Interviewer: The target is the lipoyl-binding domain of glycine cleavage system H protein 2 from Aquifex aeolicus.

Its sequence is: TVTVGVTDIGQARAGKIINIRIKPPGKYVKKGKPVASLESGKWAGPVPADIEGEVVERNEKLFDKPDLINEDPYGEGWIAKLK

The starting minibinder is: GTVHVPPMQFKDLNGNLVRAKNFPFGDDDDDDDAIIAAMVAAVLKKSGGKLSKKEIKKLRKSFRRQWKDAQAAIAAQ

A model of the two together, with the target as the first chain:
Amino acid sequence: TVTVGVTDIGQARAGKIINIRIKPPGKYVKKGKPVASLESGKWAGPVPADIEGEVVERNEKLFDKPDLINEDPYGEGWIAKLK
Amino acid sequence: GTVHVPPMQFKDLNGNLVRAKNFPFGDDDDDDDAIIAAMVAAVLKKSGGKLSKKEIKKLRKSFRRQWKDAQAAIAAQ
Repeated sequence: TVTVGVTDIGQARAGKIINIRIKPPGKYVKKGKPVASLESGKWAGPVPADIEGEVVERNEKLFDKPDLINEDPYGEGWIAKLK
Repeated sequence: GTVHVPPMQFKDLNGNLVRAKNFPFGDDDDDDDAIIAAMVAAVLKKSGGKLSKKEIKKLRKSFRRQWKDAQAAIAAQ
């Protein structure tokens, strides 16, 4: 199982994240294709998966508190887990 | 294991970052055209519908190139 998140530099360049969508558990994601999409005040764009796999869990806290991605991108701001 | 990736950022013909409310997720079909179409639609909406057909074609080409470049950068990791 691999946890996917965004880089610290990536969250900083994006600005405050105000919305996220994450593929639901059961969806298969090919390498380089989106596992999620992010929206900030500056932009919106996909989060590509660096690995291929089936989504087994997504971080549902982000639907209420998407700026966890900014506050703790390597911890609480995790996005999805793939197998 | 854990991986971290930068989100993909796209720019319109004026160099402005694309911003769309409820940016389309794309579905599981991996159709790059759906994402590119959503970005074109976001730029067109921001412009008030004032892009010519020629400008829309240039914009779509630009987004396709940017998408391909971003995917190639990830594949090189």

Designer: Every structure and binding change here is a computational prediction, not an experimental observation.

Interviewer: What does the first swap, Pro7Trp in the binder's loop, do?

Designer: Predicted affinity is far lower. Proline nestles against the target's Val6, Gly10, Leu38 and Trp43, whereas with tryptophan the binder cannot be placed reliably. That niche may need proline's compact, rigid ring.

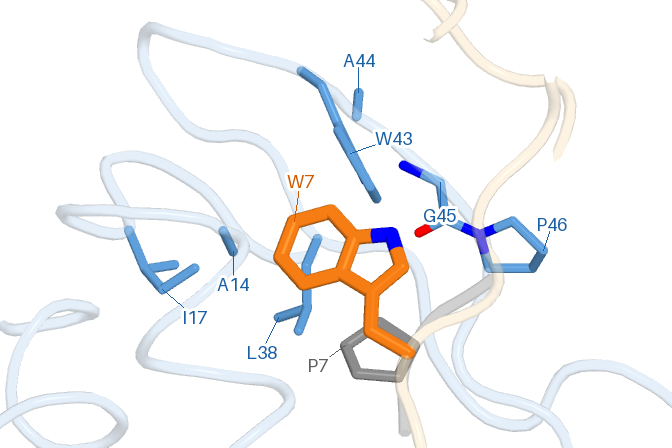
Pro7Trp, with the old side chain gray, the new one orange, and target residues including Leu38 and Trp43 blue. Only one of the repeated predictions is pictured each time, with dashes for its possible hydrogen bonds; some don't hold up in repeat predictions, and the text doesn't count them.

Interviewer: And Pro7Ile + Val18Lys, both loop positions?

Designer: The pair ranks far lower, with no trustworthy bound structure. In the incumbent, our best design so far, Pro7 fills its niche and Val18 hydrogen-bonds to target Ala44, backbone to backbone. Either swap could be responsible.

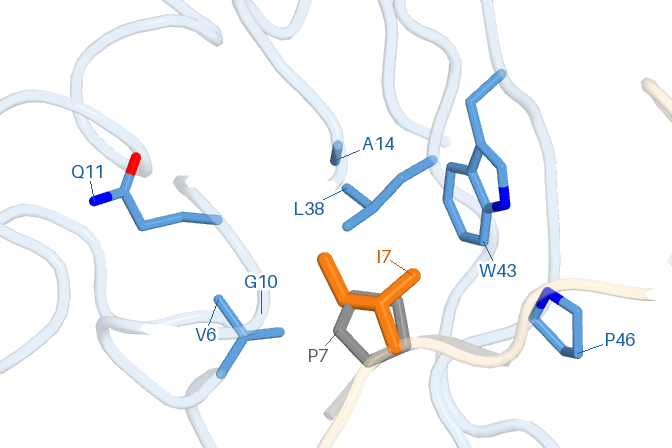
Pro7Ile beside target Val6, Gly10, Leu38 and Trp43.

Interviewer: What about Arg19Lys, also in the loop?

Designer: It is predicted to improve binding and becomes the incumbent. Arginine lay against target Gly41, Lys42 and Trp43. Lysine keeps the Trp43 contact, forms a salt bridge with target Glu39, and hydrogen-bonds to the backbone of Ser40 as well as Gly41. Its shorter side chain may position the positive charge better among these oxygens.

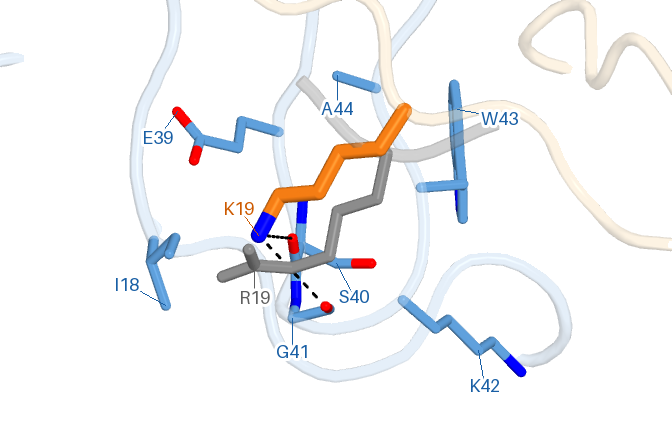
Arg19Lys with target Glu39, Ser40, Gly41 and Trp43.

Interviewer: How does Pro7Val + Lys19Phe fare?

Designer: It underperforms badly in silico. Valine loses proline's contacts with target Val6 and Leu38, and phenylalanine cannot make lysine's polar bonds. Backbone bonds from binder Met8 to target Pro46 and binder Val18 to target Ala44 also disappear. This step cannot apportion the blame.

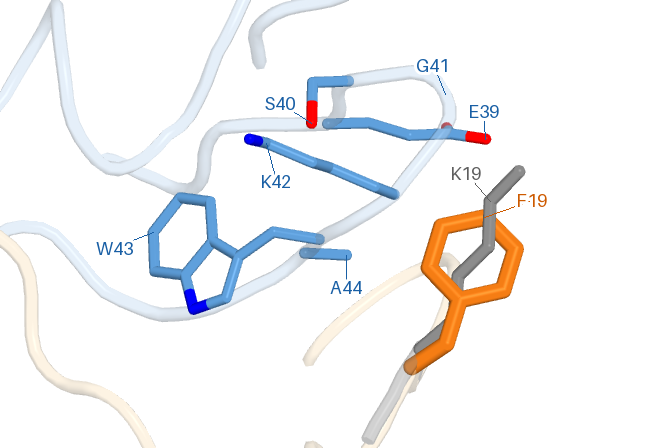
Lys19Phe near target Glu39, Trp43 and Ala44.

Interviewer: Next, Phe10Tyr + Met39Ala, in the loop and first helix?

Designer: Predicted affinity is lower. Binder Phe10 rested on target Pro46 and Met39 grazed it; now tyrosine only grazes it and alanine has no lasting contact. Thinner nonpolar cover over Pro46 is a plausible cause.

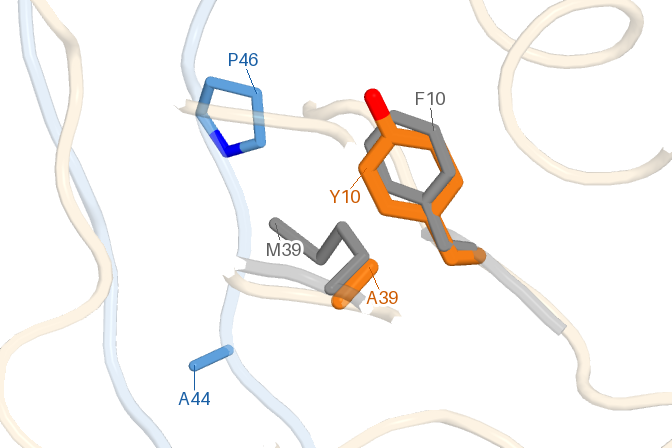
Phe10Tyr + Met39Ala with target Ala44 and Pro46.

Interviewer: What happens with Val5Ala in the binder's strand?

Designer: It ranks lower. The backbone bonds to target Gly5 and Thr7 survive, but the contact with Asp50 goes, and binder Trp67 loses target Pro46 and Pro48. Valine may help support the surrounding packing.

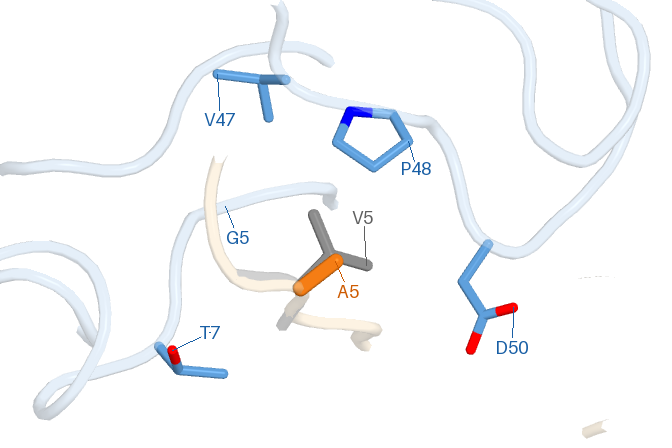
Val5Ala among target Gly5, Thr7, Pro48 and Asp50.

Interviewer: And Val3Arg, on the same strand?

Designer: It ranks about level, so valine stays. Arginine preserves the backbone pairing with target Thr3 and Gly5 and adds a salt bridge to Asp50, but loses contact with Val4. Binder Ala20 also loses its bond to target Ala44, so gains and losses may cancel.

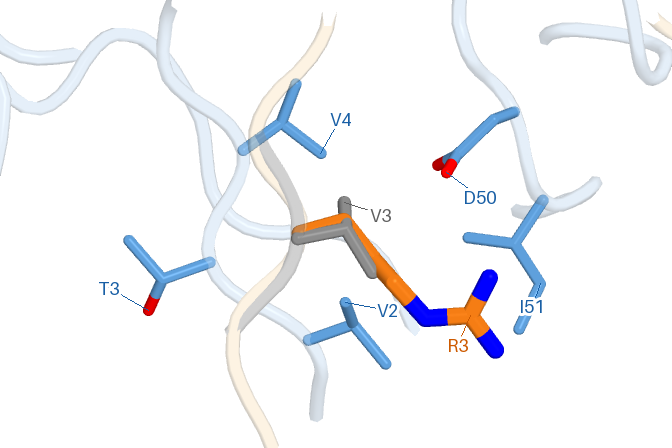
Val3Arg alongside target Val2, Val4, Asp50 and Ile51.

Interviewer: What of Gly1Gln, at the strand's tip?

Designer: Predicted affinity is essentially unchanged, and glycine remains. Both residues make the backbone bond to target Thr3, and glutamine's added contact with target Val2 brings no evident benefit.

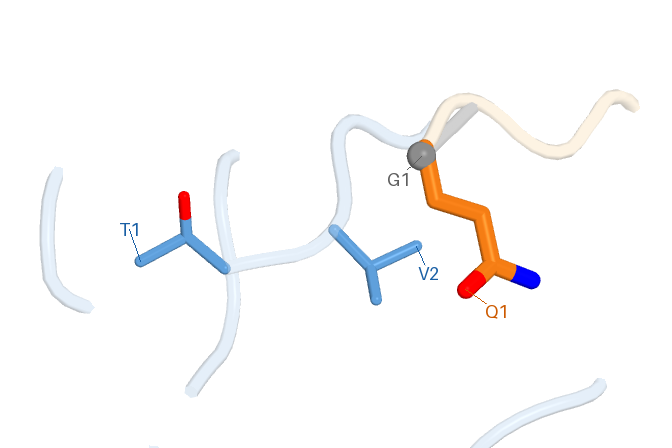
Gly1Gln next to target Thr1 and Val2.

Interviewer: How about Lys19Pro + Lys21Glu in the loop?

Designer: Together they are predicted to impair binding. Both lysines touched target Glu39, and neither replacement does. Proline cannot donate hydrogen bonds, and glutamate may be repelled by that acid. Binder Val18 and Ala20 also lose their backbone bonds to target Ala44.

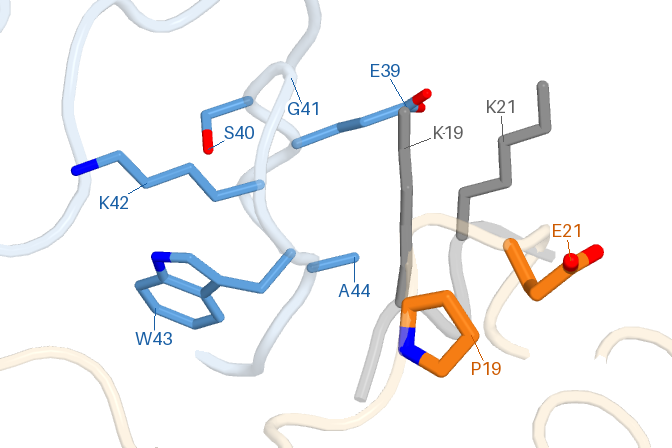
Lys19Pro + Lys21Glu with the target stretch from Glu39 to Ala44.

Interviewer: What does Pro7Tyr give?

Designer: A far lower rank. Tyrosine gives up target Val6 but reaches Ala14 and Gly45, and hydrogen-bonds to the backbone of Leu38 and Gly45. Binder Trp67 loses target Pro48. These contacts hardly explain so large a drop; perhaps proline's hold on the loop's shape matters more.

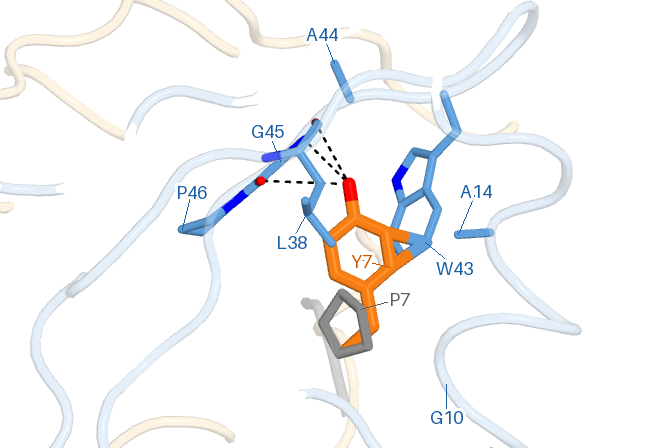
Pro7Tyr amid target Ala14, Leu38, Trp43 and Gly45.

Interviewer: And the loop swaps Ala20Pro + Phe23Ile?

Designer: This design outperforms the incumbent in silico, and both swaps carry forward. Proline trades alanine's backbone bond to target Ala44 for packing against it. Isoleucine keeps the backbone bond to target Arg21 and contacts with Ser37 and Gly45, while exchanging Pro46 for Ala44. A stiffer, better-fitting loop could be the reason, though neither swap is tested alone.

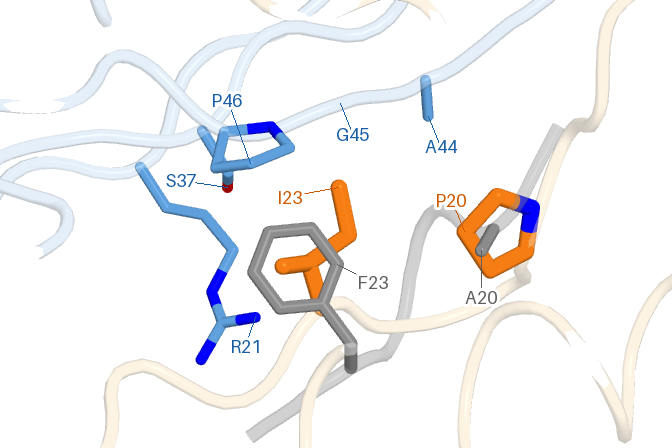
Ala20Pro + Phe23Ile with target Arg21, Ser37, Ala44 and Gly45.

Interviewer: Where does Met8His + Lys19Tyr land?

Designer: Predicted affinity is much lower. In the loop, histidine holds target Pro46 as methionine did. Tyrosine loses lysine's bonds to target Glu39, Ser40 and Gly41, while binder Leu17 and Val18 let go of target Trp43 and Ala44. That points toward position 19 without clearing histidine.

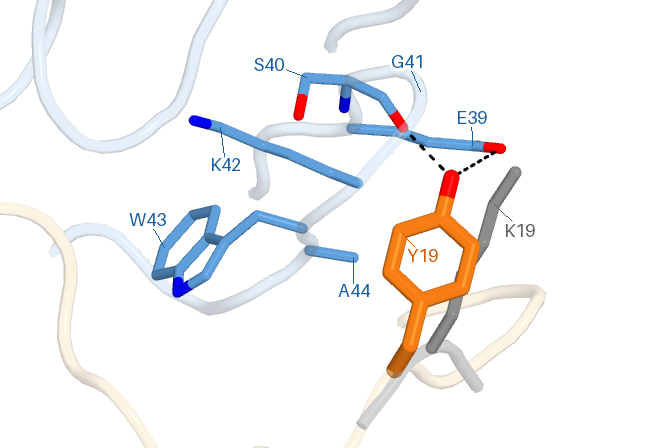
Lys19Tyr near target Glu39, Lys42 and Trp43.

Interviewer: What about Lys19His?

Designer: It ranks about the same, so lysine stays. Histidine replaces the salt bridge to target Glu39 with a hydrogen bond and still bonds to the Gly41 backbone. A well-placed donor appears to be enough here.

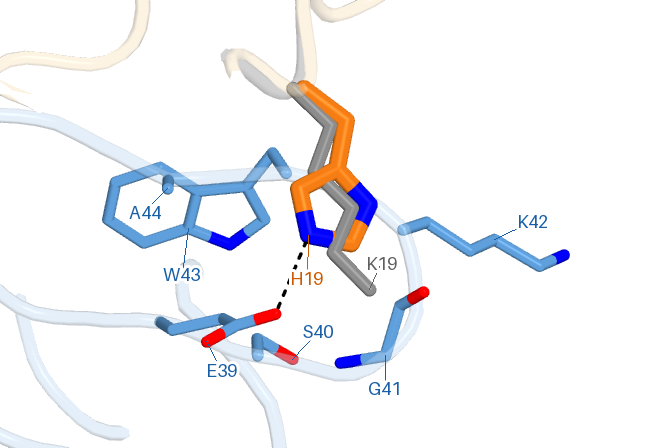
Lys19His beside target Glu39, Gly41 and Trp43.

Interviewer: And Ile23Glu + Asp28Thr, in the loop and first helix?

Designer: They roughly tie with the incumbent in silico and are not kept. Glutamate loses isoleucine's contacts, while threonine gains a backbone hydrogen bond to target Lys23; aspartate only brushed target Lys30. Binder Phe25 shifts toward target Gly45 and Pro46, and binder Asp27 forms a salt bridge with target Arg21, which may compensate.

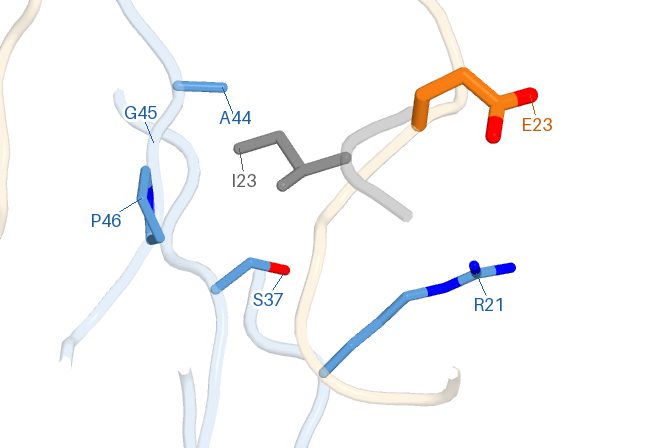
Ile23Glu with target Arg21, Ser37, Ala44 and Gly45.

Interviewer: How does Asp31Glu in the first helix do?

Designer: Predicted affinity is higher, making this the incumbent. Aspartate scarcely reached target Lys33. Glutamate forms a salt bridge with target Lys23 and leans on Pro34, while binder Asp28 settles against target Lys30. The charge is unchanged, so the extra reach probably accounts for the gain.

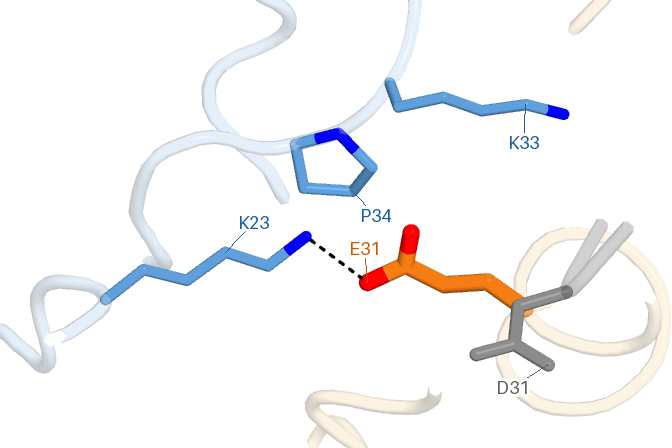
Asp31Glu among target Lys23, Lys33 and Pro34.

Interviewer: What comes of Val18Arg in the loop?

Designer: It is predicted to impair binding severely, and no reliable complex emerges. Valine's bond to target Ala44 uses only backbone atoms, so the contacts leave this unexplained. Its branched side chain may favor the extended shape that bond needs.

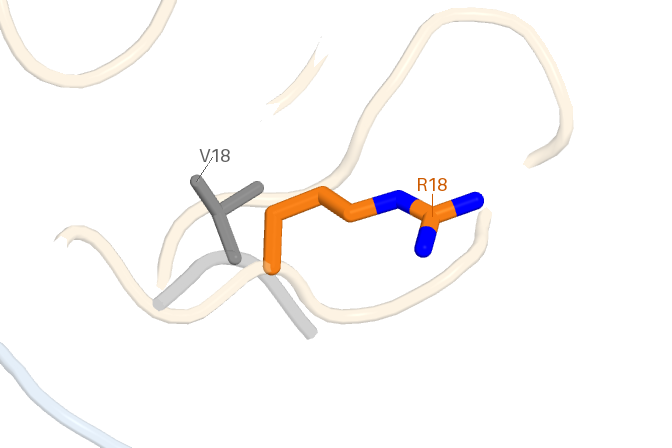
Val18Arg, with no target residue near enough to draw.

Interviewer: And Val5Ala + Ala70Phe, in the strand and second helix?

Designer: The rank is about unchanged, so the incumbent stands. Ala5 keeps valine's backbone bonds. Both new residues now touch target Pro48, while binder Trp67 loses it. Phenylalanine may offset alanine's earlier cost, but the incumbent has changed since that step.

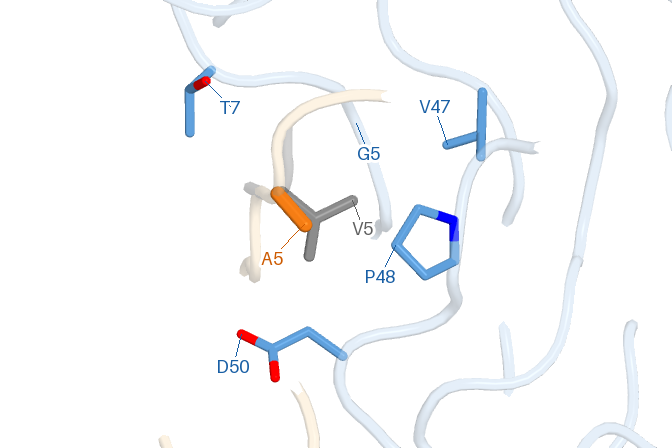
Val5Ala with target Gly5, Thr7 and Pro48.

Interviewer: What does Gly1Gln do on this incumbent?

Designer: Again predicted affinity holds steady, and glycine stays. The backbone bond to target Thr3 persists, and glutamine's side chain finds no stable partner.

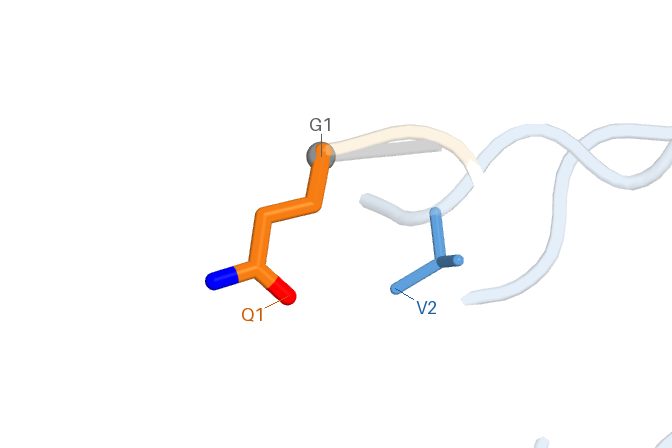
Gly1Gln beside target Val2.

Interviewer: And Lys19Phe by itself?

Designer: It underperforms in silico. Phenylalanine touches target Glu39, Gly41, Lys42 and Trp43 as lysine did, and adds Ala44, but the salt bridge and hydrogen bonds vanish, as does binder Val18's bond to target Ala44. Packing apparently cannot replace polar bonding here.

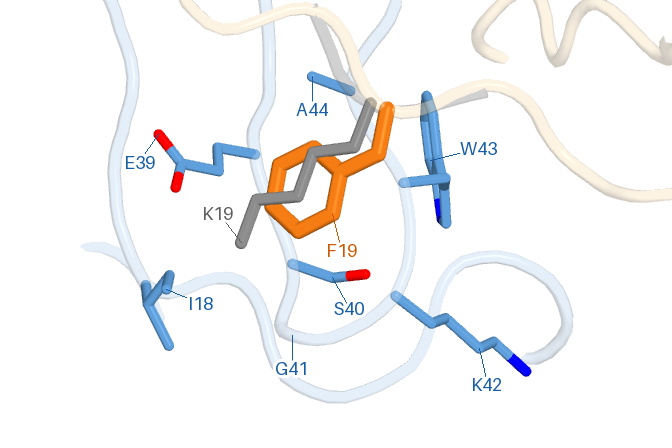
Lys19Phe against target Glu39, Gly41, Lys42, Trp43 and Ala44.

Interviewer: Which design is best overall?

Designer: The one carrying Arg19Lys + Ala20Pro + Phe23Ile + Asp31Glu. It ranks far higher than the start, and its interface is predicted with confidence.

Its sequence is: GTVHVPPMQFKDLNGNLVKPKNIPFGDDDDEDDAIIAAMVAAVLKKSGGKLSKKEIKKLRKSFRRQWKDAQAAIAAQ

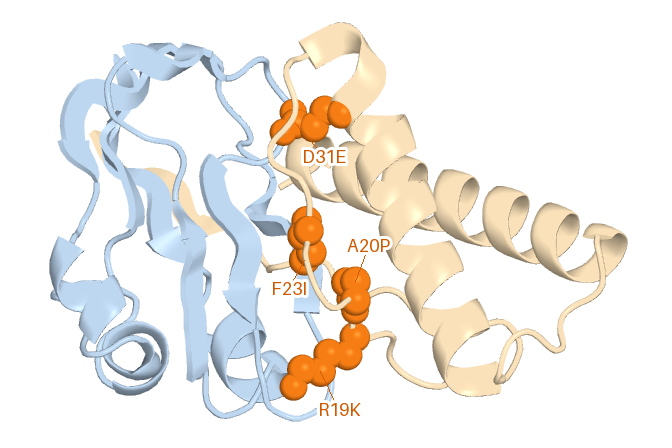
The whole final complex, with the target pale blue, the binder pale orange, and side chains that differ from the start as orange spheres.

Interviewer: So what does this target want from a binder?

Designer: The predictions favor a binder strand paired with target Thr3, Gly5 and Thr7, followed by a loop whose backbone bonds to target Pro46 and Ala44. In that loop they favor Pro7 against target Leu38 and Trp43, valine at 18, and a donor at 19, lysine or histidine, that reaches target Glu39 and the nearby backbone. Binder Pro20 and Ile23 are favored as a pair.

They also favor acids on the first helix that reach the target's lysines, with binder Glu31 meeting Lys23 and Asp32 meeting Lys33. Nonpolar binder residues such as Phe10, Trp67 and Ile74 cover the patch formed by target Pro34, Pro46 and Pro48.

Binder positions 1 and 3 tolerate the swaps tried. The predictions argue against replacing Pro7, putting a long, positively charged side chain at 18, giving up the polar bonds at 19, or trimming Val5 on its own.